# Varying a minibinder against UPF0102 protein AB200_02475

The starting design is a 76-residue minibinder that lays its first strand alongside the C-terminal stretch of its target, UPF0102 protein AB200_02475 from the Patescibacteria group.

Starting design: MRIPFTARVTVTATVFRDGRARRIPVLVTARGERDPDGRTFVIYDATATYRDGDEERTRDVDVAALSPSTSRRLAQ

Target: MKLDNRTEKRKTGDLGENIACSFLEKKGFKIIERNYLRKWGEIDIIAQKGRVFRFIEVKSVSCATLQNVTPETMGAYRPEENVHPQKLKRLSRVIQTYLLEKGVDSDWQLDIVTVKIQMESRVARVEILENIII

Here is the predicted structure of the unmutated complex.
């Protein structure tokens, strides 16, 4: 059986989200909810650290070796999506929906967690990019 | 009656340059209106100004992306 490209991306994304949650918990985040889905968008991870809600987008990629994996190369993988105003606007709308629906009055910020995974060894490099506003 | 304002605050934010992420100070400039007692406000638009290498850049900011604490600091 031959896996298509979309199936492999879903597997990498699912694994990456699990890795991100474990990383966040070890860093003192409390995971509140995952995969908050609405018709206009999705929030991958909703967490809290201190009194601040953290809305987290997970970006995963699989690679052959982690020795060349840095926060800089993760940014280079998806540079066009990191500054696109329409994507930030859609995420902000979903965040506002969550805040209203759950009655949240706390401070919040949007973060990105990047996960580079070497599938053969099952080793990952995880970084958090805090406070995306542009 | 609402009082118009233009205000600026500095926040630490992640900015992407040439596919690289940098956590740097960003000057947020916003226009809005607040009530006289400061309990309610609205922000109409905002920009972010920051240094990108040797350049100073200014970009539009979606007001919905501003955190409540940043918005309150702007409206003070």
């Amino acid at each position: 059986m031959k896996l298509d490209n979309r199936t492999e991306k879903r597997k990498t994304g699912d694994l990456g989200e699990n890795i991100a949650c474990s990383f966040l918990e070890k860093k003192g985040f409390k995971i509140i909810e995952r995969n908050y889905l609405r018709k206009w968008g999705e929030i991958d991870i909703i967490a809290q650290k201190g009194r601040v809600f953290r809305f987290i987008e997970v970006k995963s990629v699989s690679c052959a070796t982690l020795q060349n994996v840095t926060p800089e190369t993760m940014g280079a993988y998806r540079p066009e999506e990191n500054v696109h105003p329409q994507k930030l606007k859609r995420l902000s709308r979903v965040i506002q929906t969550y805040l209203l629906e759950k009655g949240v009055d706390s401070d919040w910020q949007l973060d990105i967690v990047t996960v580079k995974i070497q599938m053969e060894s099952r080793v990952a490099r995880v970084e958090i990019l805090e406070n995306i506003i542009i | 009656m609402r009082i118009p304002f233009t205000a600026r605050v500095t926040v630490t934010a992640t900015v992407f340059r040439d596919g690289r992420a940098r956590r740097i100070p960003v000057l947020v400039t916003a226009r809005g209106e607040r009530d006289p007692d400061g309990r309610t406000f609205v922000i109409y638009d905002a920009t972010a100004t920051y240094r990108d290498g040797d350049e100073e850049r200014t970009r539009d900011v979606d007001v919905a992306a501003l955190s409540p604490s940043t918005s309150r600091r702007l409206a003070q």

Binder T12 and T14 hydrogen-bond to the target's E130–N131 segment, while A13, T14, F16 and A21 cover the hydrophobic patch of target L129, I132 and I133. Binder R23 forms a salt bridge with target E130, and binder A48, Y50 and R59 meet the target's last residue, I134. In the binder's helix, P68 and S69 sit by target D107 and W108.

All structures here are computed, as is every verdict on whether a mutation helps, harms or leaves binding alone; nothing is measured. Each trial is made from, and compared with, the best design so far, called the reference.

## Trial 1: F to R at position 16

What happens when a charged side chain replaces this first-strand ring?

Result: Predicted affinity is lower. F16 rests against target N82, L129 and I132, whereas the arginine variant cannot be placed reliably. A charge probably suits this largely hydrophobic patch poorly.

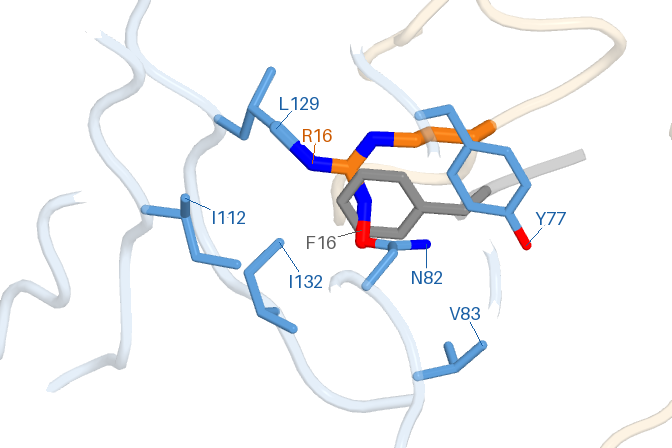
F (gray) to R (orange) at position 16, with target residues including N82, L129 and I132 in blue. Dashes in these pictures mark polar contacts in a single prediction; the text follows the consensus of the predictions, so the two can differ.

## Trial 2: D to L at position 62

How does leucine compare with aspartate in this loop?

Result: The variant is predicted to bind better and becomes the reference. D62 only grazes target K89 and S92, but leucine packs against target L88, and its backbone hydrogen-bonds to that of I133. These gains apparently outweigh the contacts lost between binder F16 and target I132, and between binder Y50 and target I134.

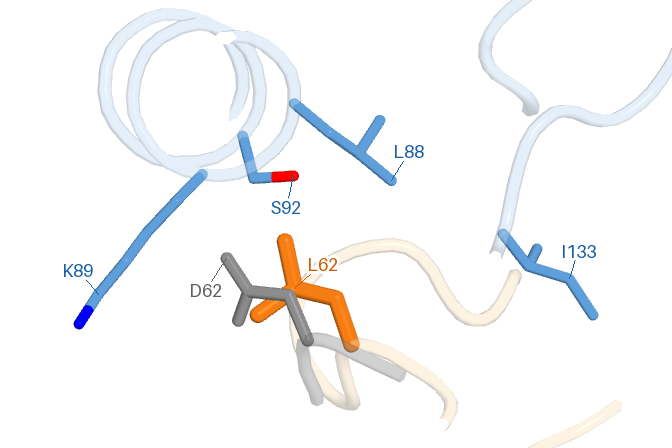
D to L at position 62, beside target L88, K89, S92 and I133.

## Trial 3: T to L at position 14

What does leucine do in the middle of the first strand?

Result: Predicted affinity is much lower. T14 pairs with the backbone of target E130 and N131, makes a further hydrogen bond to the E130 backbone and touches I132. The variant has no dependable pose, perhaps because leucine is bulkier and lacks threonine's hydroxyl.

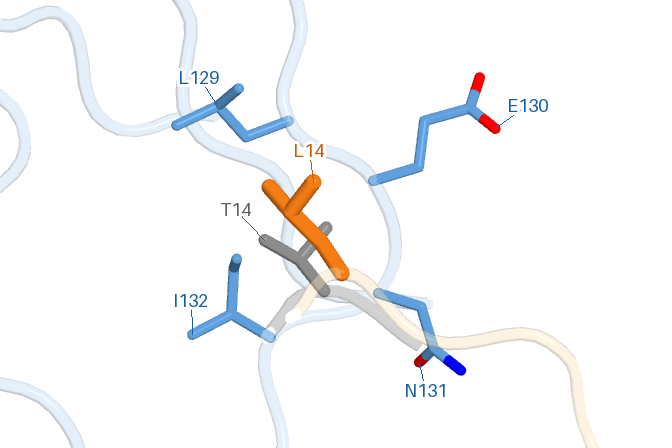
T to L at position 14, overlaid on the reference pose beside target L129, E130, N131 and I132.

## Trial 4: S to H at position 67

How does histidine fare just before the binder's helix?

Result: It is predicted to bind much worse. S67 makes only glancing contact with target D107 and W108, so lost contacts do not explain the drop. The variant's placement is uncertain; the loop may need a small residue here.

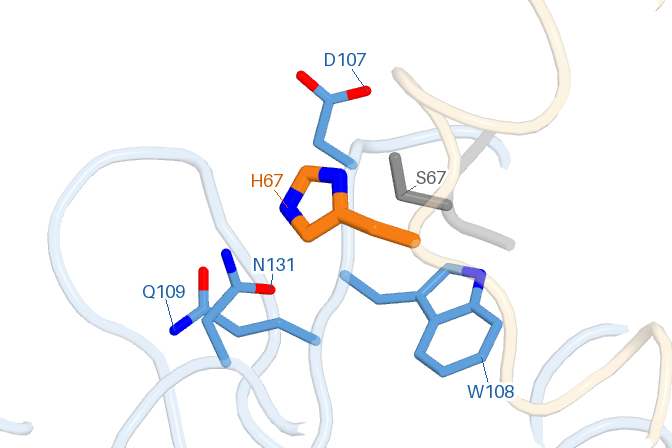
S to H at position 67, near target D107, W108, Q109 and N131.

## Trial 5: P to F at position 68

What if the helix carries phenylalanine instead of proline?

Result: Predicted affinity is far lower. P68 lies against target D107 and W108, and no convincing arrangement emerges with phenylalanine. Proline's compact, rigid ring may both shape the start of the helix and fit this surface.

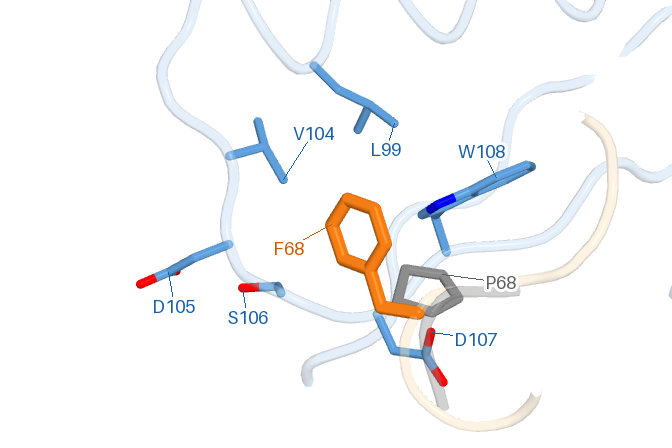
P to F at position 68, with target S106, D107 and W108 among the residues shown.

## Trial 6: A to I at position 21

What comes of a larger hydrophobic residue on the second strand?

Result: The design is predicted to bind worse. Isoleucine keeps alanine's contact with target L129 and also reaches E80. Nonpolar bulk beside an acidic residue may cost more than the added contact returns.

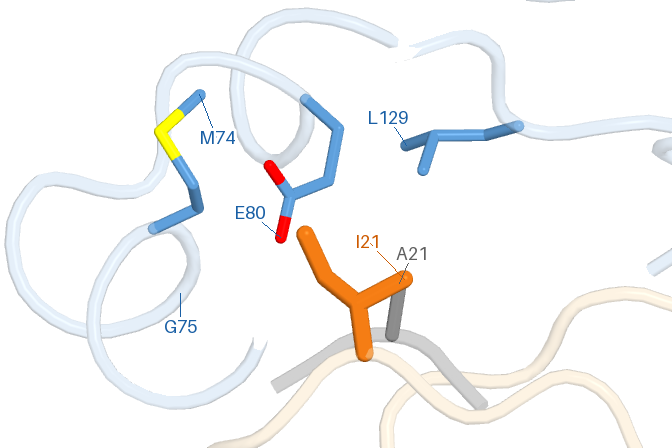
A to I at position 21, near target M74, G75, E80 and L129.

## Trial 7: F to L at position 16

How does an aliphatic side chain compare with the aromatic one?

Result: Leucine gives much lower predicted affinity. In the current reference F16 leans on target E80, while leucine scarcely reaches E80 or E81. Binder T14 and L62 lose their backbone pairing with target E130 and I133, respectively, and binder R23 stops packing against E130. The ring may help seat the wider interface.

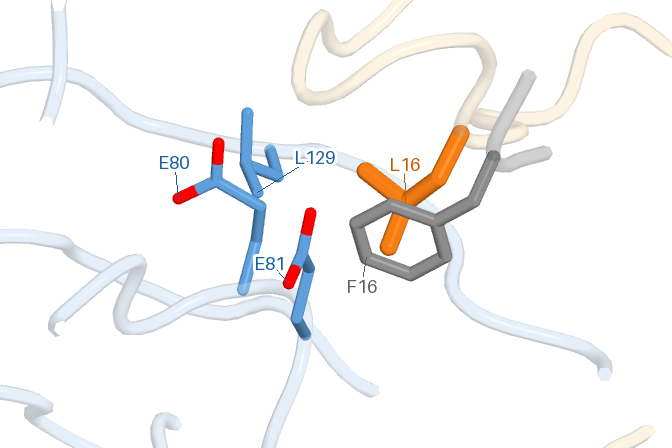
F to L at position 16, beside target E80, E81 and L129.

## Trial 8: R to D at position 59

What does reversing a charge on the fourth strand do?

Result: Predicted affinity is much higher, and D59 joins L62 in the reference. Both arginine and aspartate touch target I134, so the local contacts do not explain the gain. Elsewhere, binder F16 regains its contact with target I132, which suggests a small shift in seating.

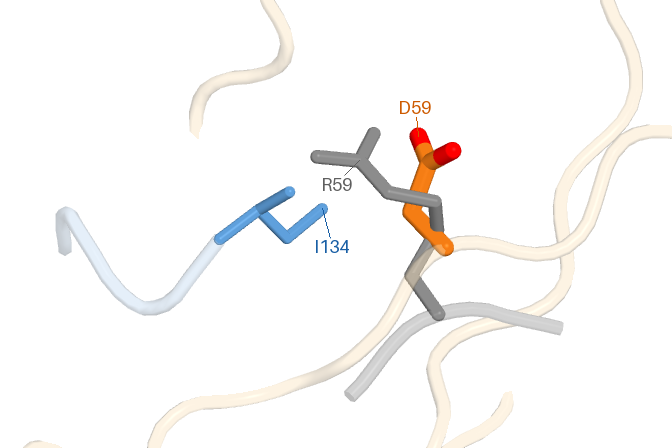
R to D at position 59, next to target I134.

## Trial 9: V to S at position 15

What if this first-strand valine becomes small and polar?

Result: The variant is predicted to bind far worse. V15 hardly meets target I134, yet with serine the binder has no reliable placement. Valine favors strands, so its role may be to support the binder's own sheet.

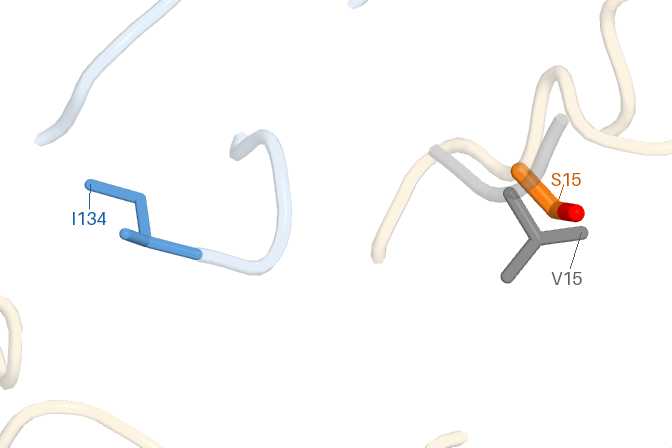
V to S at position 15, shown with target I134.

## Trial 10: A to R at position 21

How does a long, positive side chain fare here?

Result: Predicted affinity is much lower. A21 now nestles against target Y77 and L129. Arginine keeps L129, hydrogen-bonds to the backbone of target G75 and A76, and forms salt bridges with E81 and E127. However, it gives up Y77 and approaches the like charge of target K116. Together with the isoleucine result, this suggests that small size matters more than extra contacts.

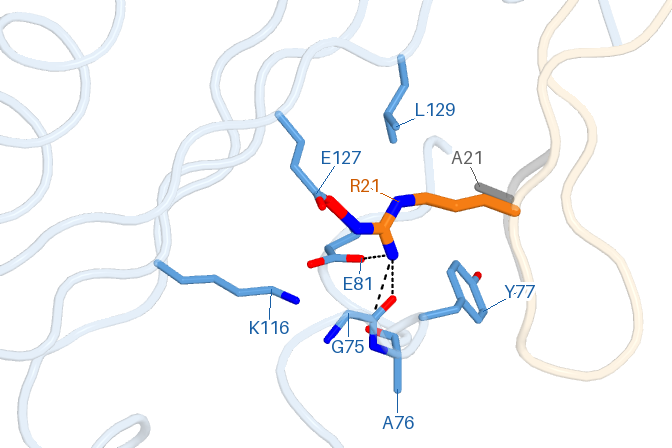
A to R at position 21, among target G75, A76, Y77, E81, K116, E127 and L129.

## Trial 11: P to M at position 68

What happens with flexible methionine in the helix?

Result: This design is predicted to bind much worse. Methionine makes a backbone hydrogen bond to target D107 but loses proline's packing against D107 and W108. As with phenylalanine, the loss of proline's shape is a plausible cause.

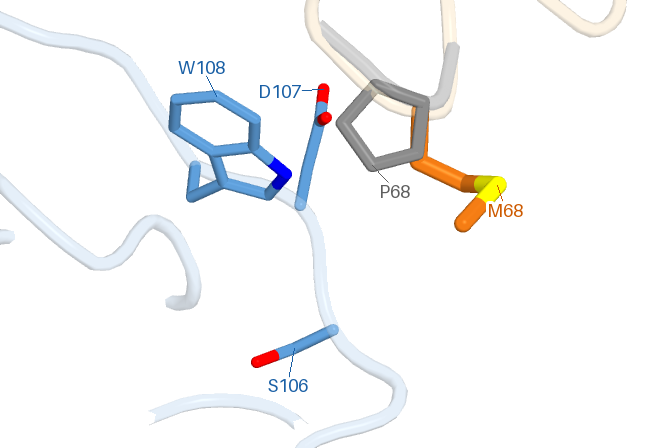
P to M at position 68, beside target S106, D107 and W108.

## Trial 12: A to L at position 13

What follows from enlarging the alanine in the first strand?

Result: Far lower predicted affinity follows. A13 sits against target I133, and the leucine variant finds no well-defined pose. Extra bulk may keep the two backbones from getting close enough to pair.

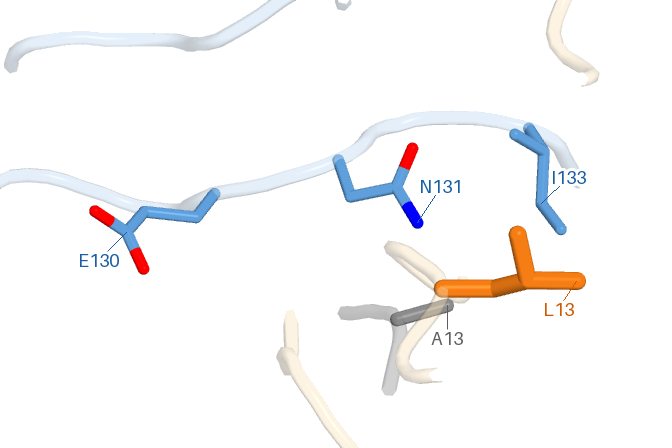
A to L at position 13, overlaid on the reference pose near target E130, N131 and I133.

## Trial 13: A to Y at position 48

How does an aromatic residue do on the third strand?

Result: With tyrosine, the binder is predicted to bind much worse. The contact at this position moves from target I134 to I133. Binder A65 picks up I134, but binder D59, V61 and L62 lose their packing against target I134, I133 and L88, respectively. The ring seems to displace its neighbors.

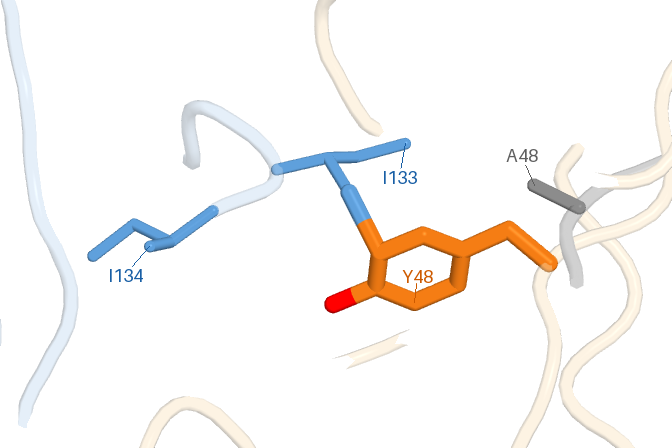
A to Y at position 48, next to target I133 and I134.

## Trial 14: A to S at position 64

What does adding a hydroxyl to this loop residue do?

Result: Predicted affinity is lower. Alanine and serine both merely brush target S92, Q96 and W108, but neighboring binder A65 loses its contact with target I133. The effect may be indirect, through the shape of the loop.

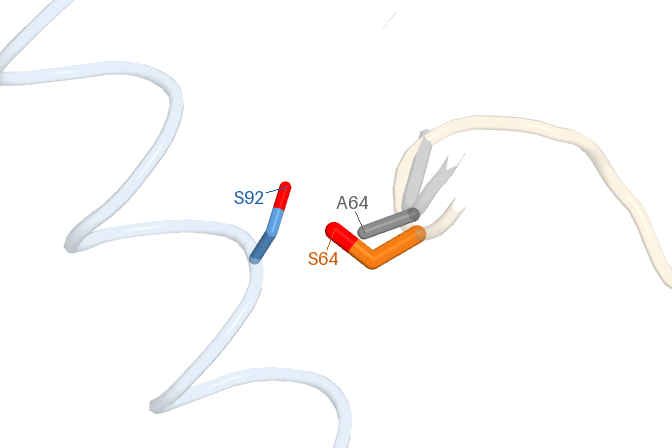
A to S at position 64, near target S92.

## Trial 15: D to F at position 60 and A to Y at position 64

What happens when two aromatic residues arrive together?

Result: The double variant is predicted to bind far worse. In the reference, D60 has little contact with target I133 and I134, and A64 little with target S92, Q96 and W108. The variant cannot be positioned with confidence, and the effects of the two mutations cannot be separated.

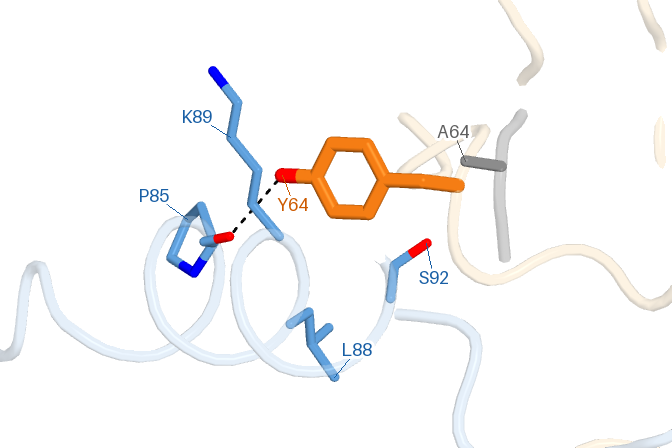
A to Y at position 64, with target P85, L88, K89 and S92.

## Trial 16: S to K at position 69

How does lysine compare with serine opposite a target aspartate?

Result: Predicted affinity is much lower. S69 hydrogen-bonds to target D107 through both backbone and side chain, while the lysine variant lacks a trustworthy pose. Short-range hydrogen-bond geometry probably matters more here than opposite charge.

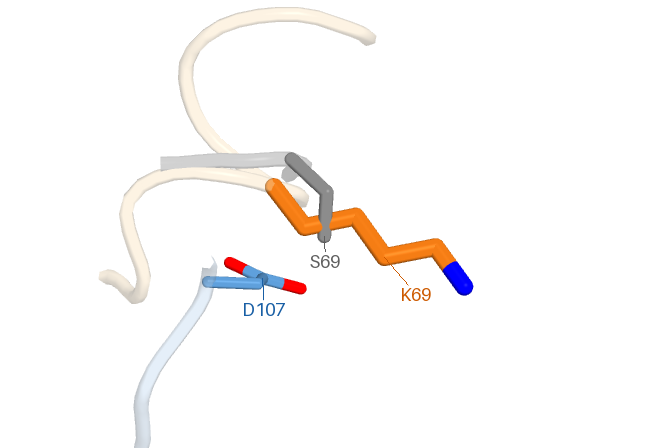
S to K at position 69, overlaid on the reference pose beside target D107.

## Trial 17: R to V at position 23 and L to V at position 62

What does valine do when placed in both the second strand and the loop?

Result: The variant is predicted to bind better, and both mutations enter the reference. Position 23 trades its packing and salt bridge with target E130 for hydrophobic contact with L129. V62 keeps leucine's contacts with target L88 and K89 and the backbone bond to I133, and adds P85. Binder A13 also gains contact with target N131, and binder A64 a backbone hydrogen bond to target S92. A closer fit may be the reason, but neither mutation can be credited alone.

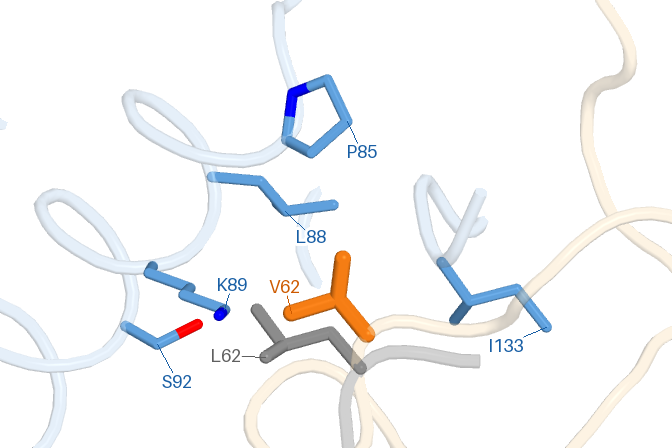
L to V at position 62, among target P85, L88, K89, S92 and I133.

## Trial 18: V to Y at position 62

What if the same loop position carries tyrosine?

Result: Predicted affinity is about the same, and the reference keeps valine. Tyrosine still meets target L88 and K89 and pairs with the I133 backbone. The contact with target P85 and the bond from binder A64 to target S92 disappear, suggesting that neither is essential.

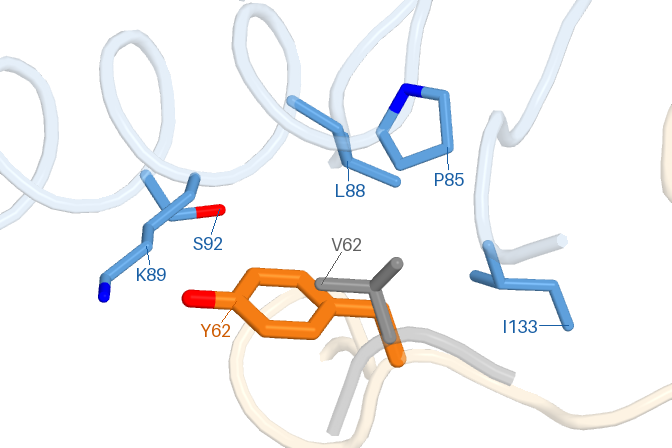
V to Y at position 62, beside target P85, L88, K89, S92 and I133.

## Trial 19: T to S at position 14 and T to G at position 40

How does the binder respond to shrinking two threonines?

Result: Predicted binding is essentially unchanged, and neither mutation is kept. S14 preserves threonine's hydrogen bonds to target E130 and N131 and its contact with L129, though not with I132. Binder G19 loses a backbone bond to target Y77, while loop position 40 has no lasting target contact either way. Set beside the leucine trial, this points to a small, hydroxyl-bearing residue at position 14.

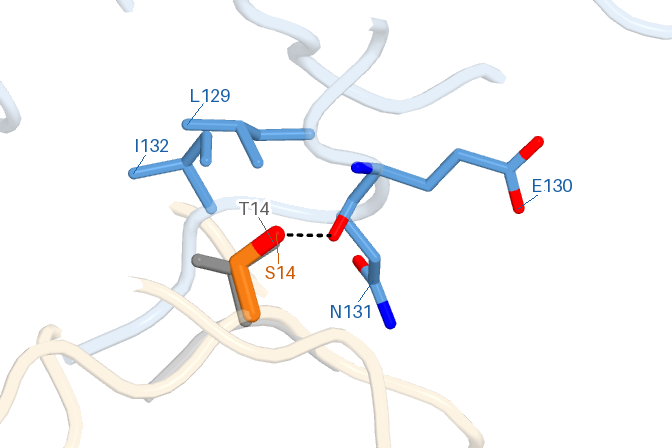
T to S at position 14, near target L129, E130, N131 and I132.

## What does this target want from a binder?

The best design overall is that of trial 17, which is predicted to bind much better than the start. It differs by R to V at position 23, R to D at position 59 and D to V at position 62, and its interface is modelled with confidence.

Final design: MRIPFTARVTVTATVFRDGRARVIPVLVTARGERDPDGRTFVIYDATATYRDGDEERTDDVVVAALSPSTSRRLAQ

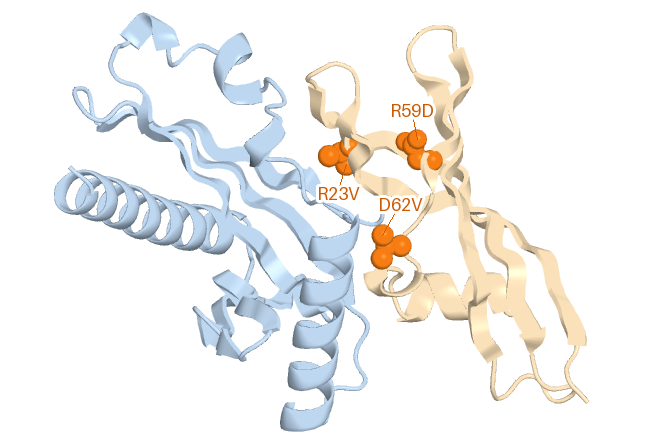
The final complex, with the target in pale blue, the binder in pale orange and the side chains that differ from the start as orange spheres.

The predictions favor a binder strand paired with target E130 and N131, carrying alanine at 13, threonine or possibly serine at 14, valine at 15 and phenylalanine at 16. Over target Y77 and L129 they favor a small alanine at 21. Valine at 23, tested only alongside valine at 62, extends the cover of L129.

Position 62 does best with a hydrophobic or aromatic side chain against the target helix around L88, and it tolerates several sizes. Near target I134, the preferred residues are alanine at 48 and, for unclear reasons, aspartate rather than arginine at 59. At target D107 and W108, the predictions favor binder P68 and S69, with A64 and S67 retained in the preceding loop.

The changes to avoid are added bulk at binder positions 13, 14, 21, 48 and 67 to 69, loss of the ring at 16, and serine at 15 or 64. In these models, extra salt bridges do not by themselves make a better binder; close backbone pairing and well-fitted side chains appear to count for more.